Designing a minibinder against molybdopterin-guanine dinucleotide biosynthesis protein B

The target is molybdopterin-guanine dinucleotide biosynthesis protein B from Alphaproteobacteria. The site takes in two exposed strand edges, a short helix and the loops around them. The binder has 63 residues, forming three strands and a helix. All structures and outcomes here are model predictions, and none is an experimental measurement.

Target sequence: MRPTPPVIGFAAPSGTGKTTLMAQVIAQLRREGFRIGAIKHGHHPADPDTPGKDTHRFRQAGAKTVLFACPERWFLIQELDPGAEPDLDQQLTLFAHHDLVLVEGYKDDDHPKIAIYREGVTDPDTIKRLTNIIAIATDMPELAIGIEPPPPLLDLNDPQAVSKFICHFTGLIKKIG

Starting binder: MKIRKFEVLVELERKSGNVTEFFIDVEQPEDSSEELDELMERIFKLGSKSDGQMMVEITELKN

In silico complex, binder last:
Amino acid sequence: MRPTPPVIGFAAPSGTGKTTLMAQVIAQLRREGFRIGAIKHGHHPADPDTPGKDTHRFRQAGAKTVLFACPERWFLIQELDPGAEPDLDQQLTLFAHHDLVLVEGYKDDDHPKIAIYREGVTDPDTIKRLTNIIAIATDMPELAIGIEPPPPLLDLNDPQAVSKFICHFTGLIKKIG
Amino acid sequence: MKIRKFEVLVELERKSGNVTEFFIDVEQPEDSSEELDELMERIFKLGSKSDGQMMVEITELKN
């Protein structure tokens, strides 16, 4: 029995609108009743704990674990001991109750990927180096970049079409209720 | 029975400089904490295998 949901990656360089399309697809699938998880992996730090906040000041003083809590929101920051970096399969255990997980990053992983080609921005060689491309989302409806067999083309500016493709590919059935 | 909904953000910032963010939805009946408790156990298990820093933010959605 497999506890983890199917995974679809979005693969593109910066400046192609990848994150925007991904957010639009998530919103569309959520409107259709699906629980959609997301993983974003990159090489640059996310926004750190804001300097001047109490949690930041406590961590600067050496606290290893800081908790902030209020009625509708809480967060915890914890320094971790040395260990091996978890792989994607280990990460997916967080999504046991989800219908699908969308991933940004991990381009060398074998998960199915939708590549993004934006005219004048995307280098075709970047797409050719990706593994397991299941479609190309593009603003060029007759794009040909020499991948054999050619993947289906999706309209980059039509998140509903991309969402529909994902449901077809993964076998997701619209939930009742 | 009412359903409570939460958005959980987990951020792992590794000593390598890699950052992974997890965006997780939780839904559970108002008289239960089972799904959120299960998720928190899995989050801390994942963190015990990582280096760097982990942040967990839980926001309850009203409506």

At the start, the binder's second strand pairs with target A38 to G42, and its third strand with target E72 to Q78. Its helix lies against target P86 to H97. Below, residues belong to the binder unless marked as the target's. Each variant is built on the running best, initially the starting binder.

With E57Q in place, the target is predicted to be engaged about as well as by the running best. On the third strand, E57 forms a salt bridge with target R73 and rests against target F75. Glutamine keeps the packing and hydrogen-bonds to the same arginine, so a neutral polar partner seems sufficient. E57 stays.

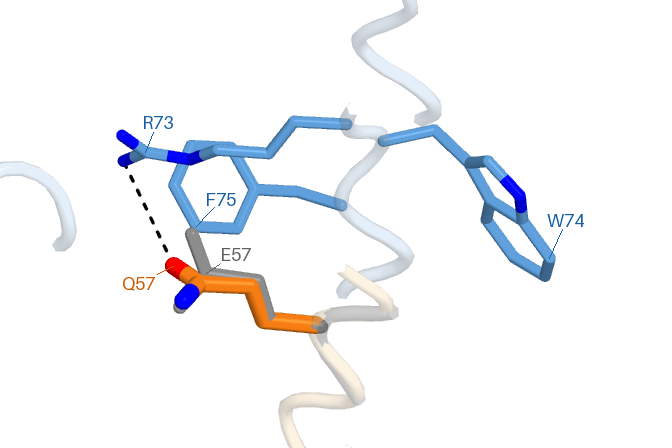
E57Q beside target R73, W74 and F75, with the old side chain gray, the new one orange and target residues blue. In every panel, a dashed line is a polar contact in that particular model; some don't hold up in repeat predictions, and the text doesn't count them.

V26K likely disfavors complex formation in the model. V26, on the second strand, only grazes target R35. Lysine puts a positive charge near that arginine, and neighboring E27 loses its contact with it. Charge repulsion is a plausible cause, and valine is kept.

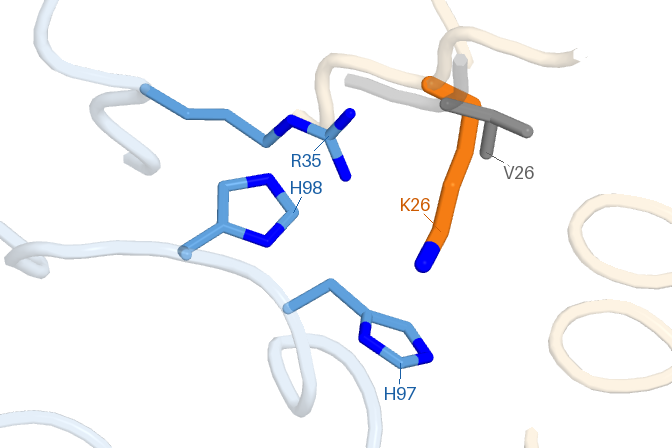
V26K with target R35, H97 and H98.

Let's talk about F22M+S50A. The pair makes no clear difference to predicted binding. On the second strand, methionine reaches the same target residues as phenylalanine: I39, Q91, L94 and F95. This largely hydrophobic patch apparently does not need an aromatic ring. In the loop after the helix, alanine settles against target P86, which serine only brushed. Neither substitution is adopted.

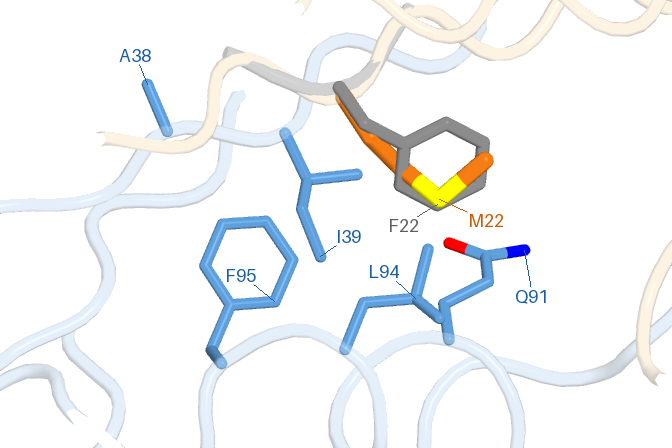
F22M with target A38, I39, Q91, L94 and F95.

Next to the running best, the R14S variant is predicted to bind the target better. R14, on the first strand, has a salt bridge with target E85. Serine gives that up but still touches the glutamate, while N18 gains packing on target E85 and D51 on target G83. Removing a long, flexible side chain may let the neighbors settle closer, outweighing the lost charge pair. This becomes the running best.

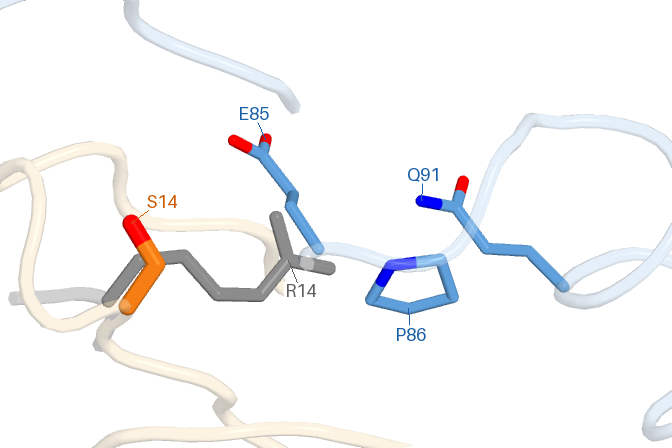
R14S with target E85, P86 and Q91.

The binder with E60N+K62R is a comparable predicted hit to the running best. Position 60, on the third strand, pairs with target E72 through its backbone, which asparagine does equally well. In the tail, K62 leans on that same target residue, whereas arginine finds no lasting contact. Q53 also loses its hydrogen bond to target R59. These contacts appear dispensable, and the running best stands.

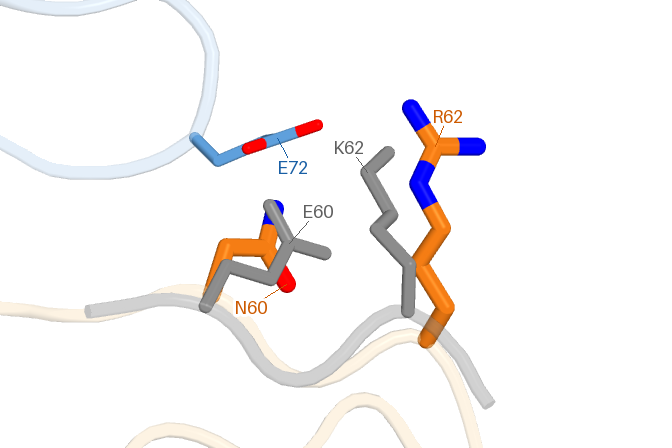
E60N+K62R near target E72.

Our calculations indicate that N18Y+K49L is roughly neutral toward complex formation. On the second strand, N18 hydrogen-bonds to target H43 and E85. Tyrosine trades those bonds for broader packing along target H41 to H43, while still touching target E85. Helix position 49 keeps its backbone bond to target A84 as leucine, as one would expect of a main-chain contact. The pair is left behind.

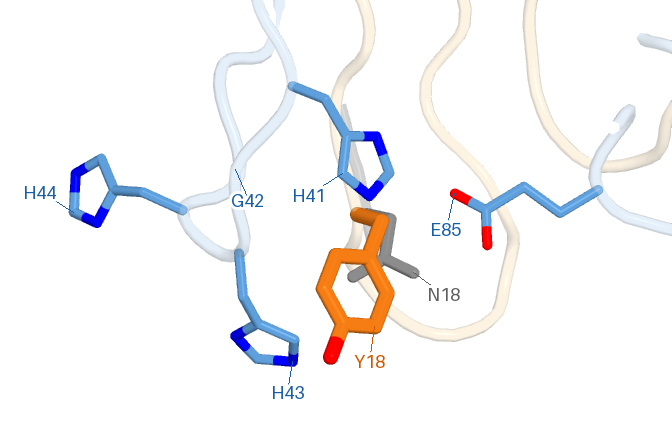
N18Y with target H41, G42, H43, H44 and E85.

With L46F+V56I in place, the target is predicted to be engaged worse than by the running best. L46, on the helix, sits against target P86, Q90 and L94. Phenylalanine also reaches target Q91, but L39 and I43 both lose hold of target L94. On the third strand, position 56 keeps its backbone pairing with target L76. The larger ring may displace the helix, though the two substitutions are not tested separately. Both are dropped.

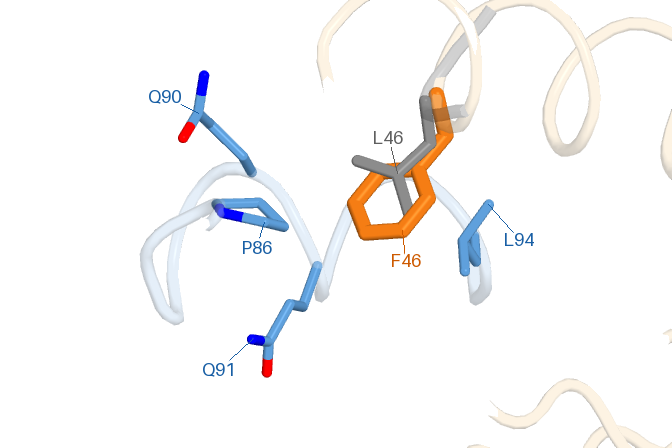
L46F with target P86, Q90, Q91 and L94.

M54Y likely weakens the modelled complex. M54, on the third strand, pairs with the backbone of target Q78 and packs against target L80. Tyrosine keeps both interactions and adds a hydrogen bond and packing with target Q78. Elsewhere, however, I43 comes away from target L94, Q53 from target I77 and K62 from target E72. A rigid ring may fit locally at the expense of the wider interface, so methionine stays.

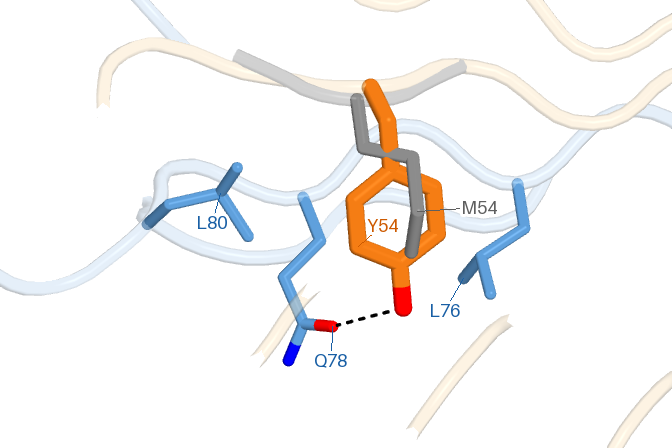
M54Y with target L76, Q78 and L80.

Let's talk about S50N. It hurts predicted binding. The loop serine lies lightly against the target stretch from L80 to P86. Asparagine packs on target L80, and G17 gains a backbone bond to target H44, but L12 loses target P86. Since alanine was tolerated in an earlier pair, this spot may prefer a small side chain. S50 is retained.

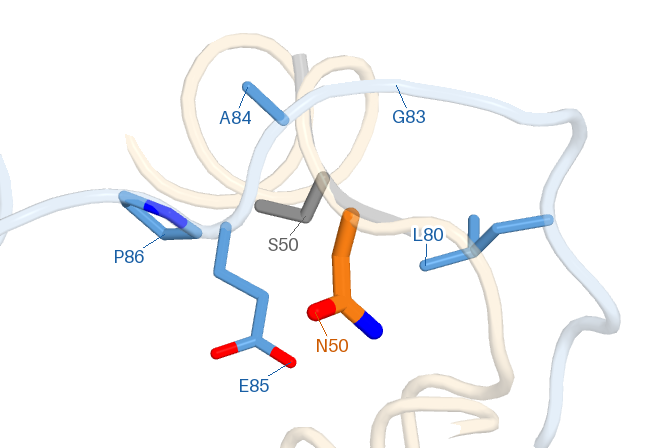
S50N with target L80, G83, A84, E85 and P86.

Next to the running best, the S48F variant is expected to bind about equally well. S48, on the helix, has no persistent target contact, while phenylalanine reaches target L80, P86 and L94. That is a chemically sensible home for a ring, but I43 loses target L94, N18 its packing on target E85, and D51 target G83. Gains and losses may cancel, and it is not adopted.

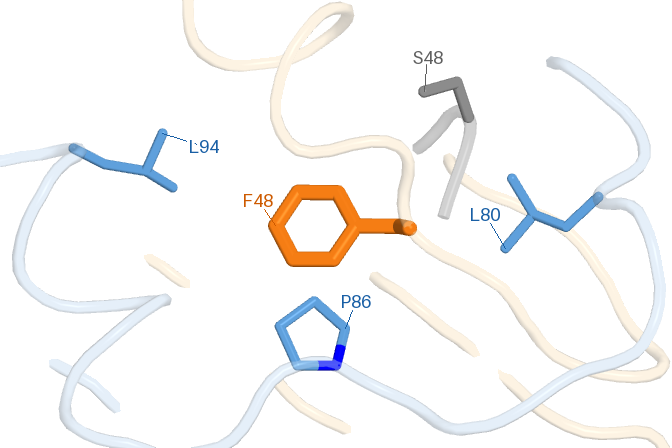
S48F with target L80, P86 and L94, the old binder overlaid on the new pose.

The binder with L39M+F44Y is a far weaker predicted hit than the running best. Both positions are on the helix. Methionine still touches target L94, as leucine did, but tyrosine loses the packing that F44 had on target L76, and I43 slips off target L94. A hydroxyl is costly to bury without a hydrogen-bond partner, which makes F44Y a suspect, although the pair cannot settle that. Neither is kept.

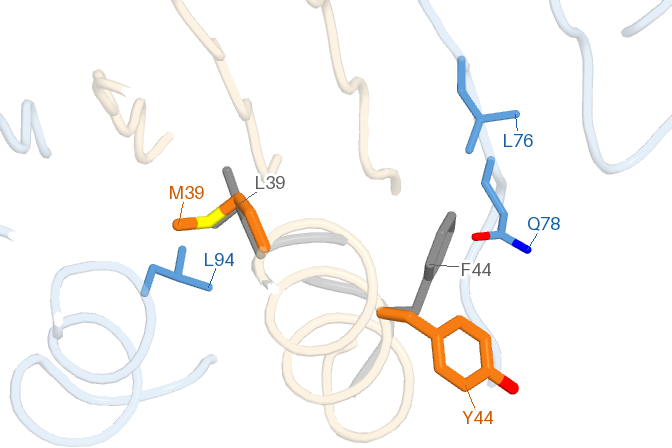
L39M+F44Y with target L76, Q78 and L94.

Our calculations indicate that E13R+E21R+F22I favors complex formation. On the first strand, arginine at 13 reaches target P48, where glutamate had no stable contact. Position 21 keeps its backbone pairing with target K40. Isoleucine at 22 gives up target I39 but holds target Q91, L94 and F95. In the loops, S16 gains a hydrogen bond to target E85, G17 gains one to target H43, and S50 packs on target P86. No single substitution can be credited, and all three enter the running best.

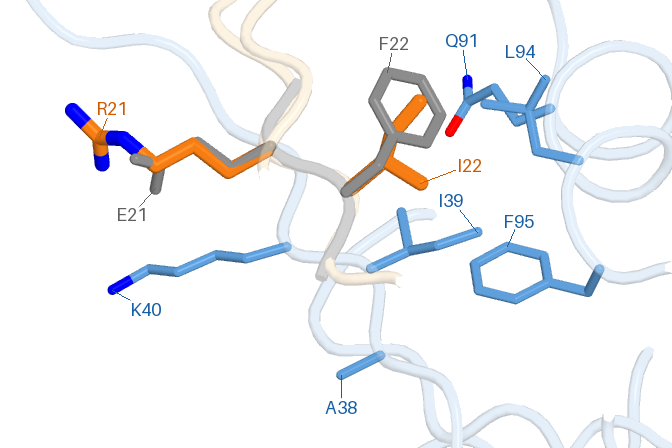
E21R and F22I with target A38, I39, K40, Q91, L94 and F95.

With Q53R in place, the target is predicted to be engaged about as well as by the running best. At the start of the third strand, Q53 packs on target I77 and hydrogen-bonds to target E79. Arginine packs on both and forms a salt bridge with target D47, but it also lies against positively charged target R59. Attraction and repulsion may offset each other, and the running best is unchanged.

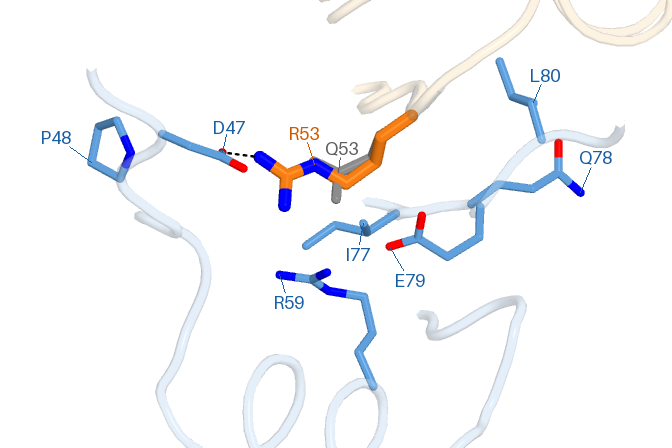
Q53R with target D47, P48, R59, I77, Q78, E79 and L80.

G47A+Q53R likely favors complex formation, according to the model. Alanine at helix position 47 only skims target L80, as glycine did. R53 again lies against target R59, I77 and E79, this time without the salt bridge. Q53R alone was neutral, which points to the alanine or to the combination. Alanine generally stabilizes a helix relative to glycine, but the contacts themselves do not explain the gain. Both are carried forward.

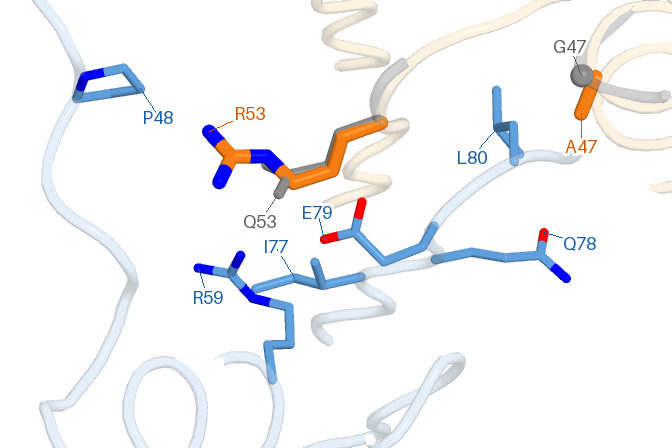
G47A+Q53R with target P48, R59, I77, Q78, E79 and L80.

Let's talk about V56M+T59R. It leaves predicted binding essentially unchanged. Both sit on the third strand, where position 56 still pairs with target L76 through its backbone. Arginine at 59 packs against target R73, which threonine hardly reached, though contact between two positive residues may offer little. The pair is not kept.

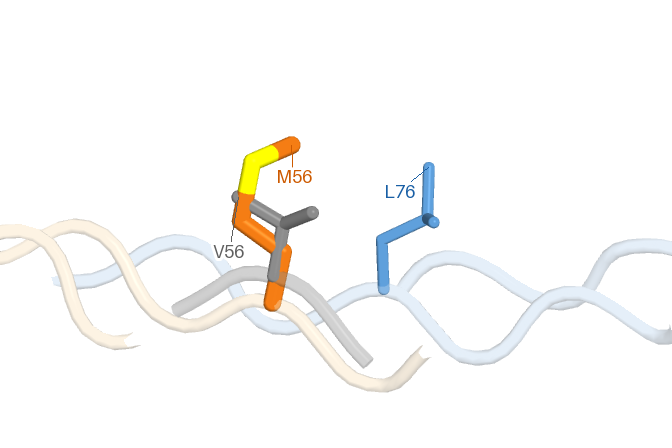
V56M beside target L76.

Next to the running best, the R21E+I22M+A47G variant is predicted to bind about equally well. Position 21 retains its backbone bond to target K40, methionine at 22 regains target I39, and glycine remains barely in reach of target L80. S14 and S16 lose hydrogen bonds to target E85, while I24 gains target H98. Alanine at 47 is thus not essential in this setting, a reason for caution about its earlier role. The running best stands.

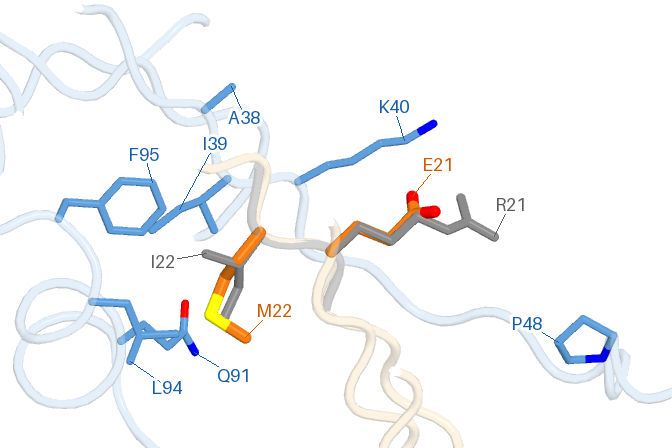
R21E and I22M with target A38, I39, K40, P48, Q91, L94 and F95.

The binder with E38R+I43Q is a much weaker predicted hit than the running best. On the helix, E38 hydrogen-bonds to target H97 and I43 packs on target L94. Arginine finds no steady partner, and glutamine scarcely touches the leucine. D25 also loses its backbone bond to target R35, and S14 and S16 their bonds to target E85. Reversing a charge while making a hydrophobic position polar may unsettle the helix, but the share of each is unknown. Both are discarded.

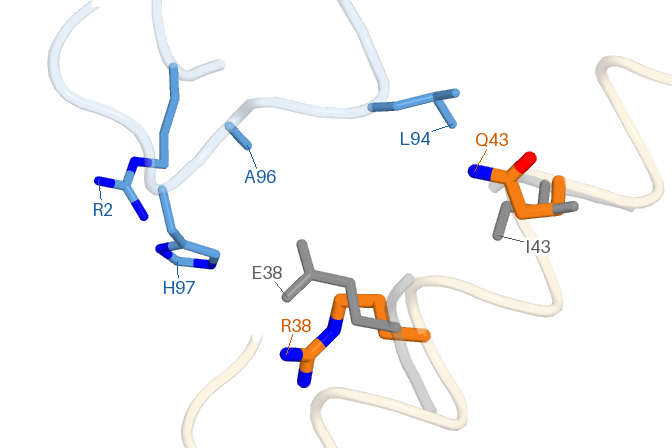
E38R+I43Q with target R2, L94, A96 and H97.

Our calculations indicate that L39Q is about neutral toward complex formation. The helix leucine packs on target L94, whereas glutamine hydrogen-bonds to that residue's backbone. R42 trades its bond to target T93 for packing on target L94, while E38 loses target H97 and I43 loses target L94. The new contacts may compensate, so those losses alone need not be damaging. Leucine stays.

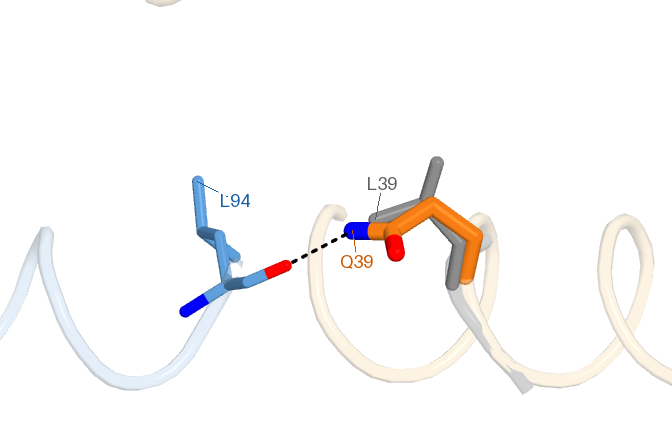
L39Q beside target L94.

With R21E+E27Q+R42A in place, the target is predicted to be engaged about as well as by the running best. The backbone pairing of position 21 with target K40 again survives charge reversal. On the same strand, glutamine at 27 packs on target R35, which glutamate only brushed. Alanine on the helix gives up the R42 hydrogen bond to the backbone of target T93, with no evident net cost. None is adopted.

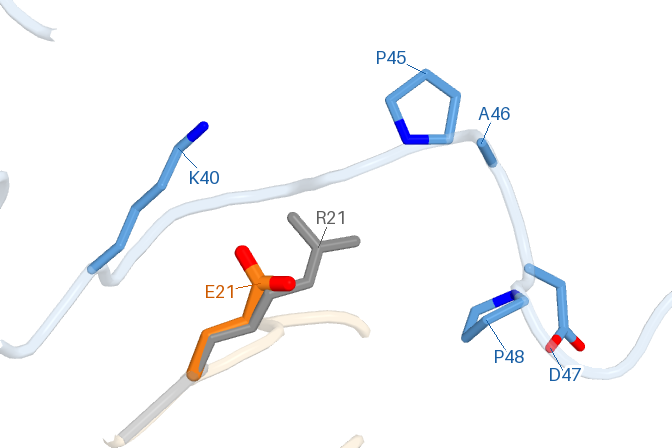
R21E with target K40, P45, A46, D47 and P48.

The best design overall carries E13R+R14S+E21R+F22I+G47A+Q53R. It is predicted to bind far better than the starting binder, and its interface is modelled with confidence.

Final binder: MKIRKFEVLVELRSKSGNVTRIFIDVEQPEDSSEELDELMERIFKLASKSDGRMMVEITELKN

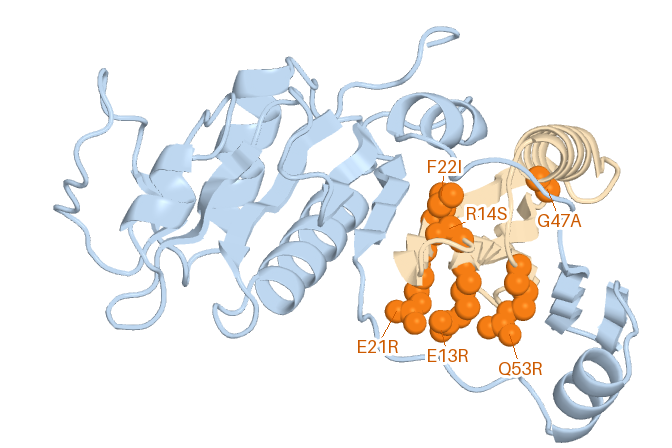
The final complex, with the target pale blue, the binder pale orange and side chains that differ from the start as orange spheres.

The predictions favor a binder that pairs with both target strand edges: positions 19, 21 and 23 with target G42, K40 and A38, and positions 54, 56, 58 and 60 with target Q78, L76, W74 and E72. These are backbone bonds, and positions 21, 56 and 60 accept different side chains. Hydrophobic packing comes from I22 and I24 on target L94 and F95, I43 and L46 on target L94, F44 on target L76, and M54 on target L80. Position 22 accepts phenylalanine, methionine or isoleucine, and position 39 tolerates glutamine.

Around that core, the predictions favor serine at 14 beside target E85, a small residue at 50, and glutamate or glutamine at 57 facing target R73. Arginines at 13 and 53 and alanine at 47 are worth keeping, though their benefit appears only in combinations. The substitutions to avoid are lysine at 26 near target R35, asparagine at 50, tyrosine at 54, and the helix-altering pairs L46F+V56I, L39M+F44Y and E38R+I43Q. In these models, a larger side chain that adds local contacts often costs others elsewhere, so judge each substitution across the whole interface.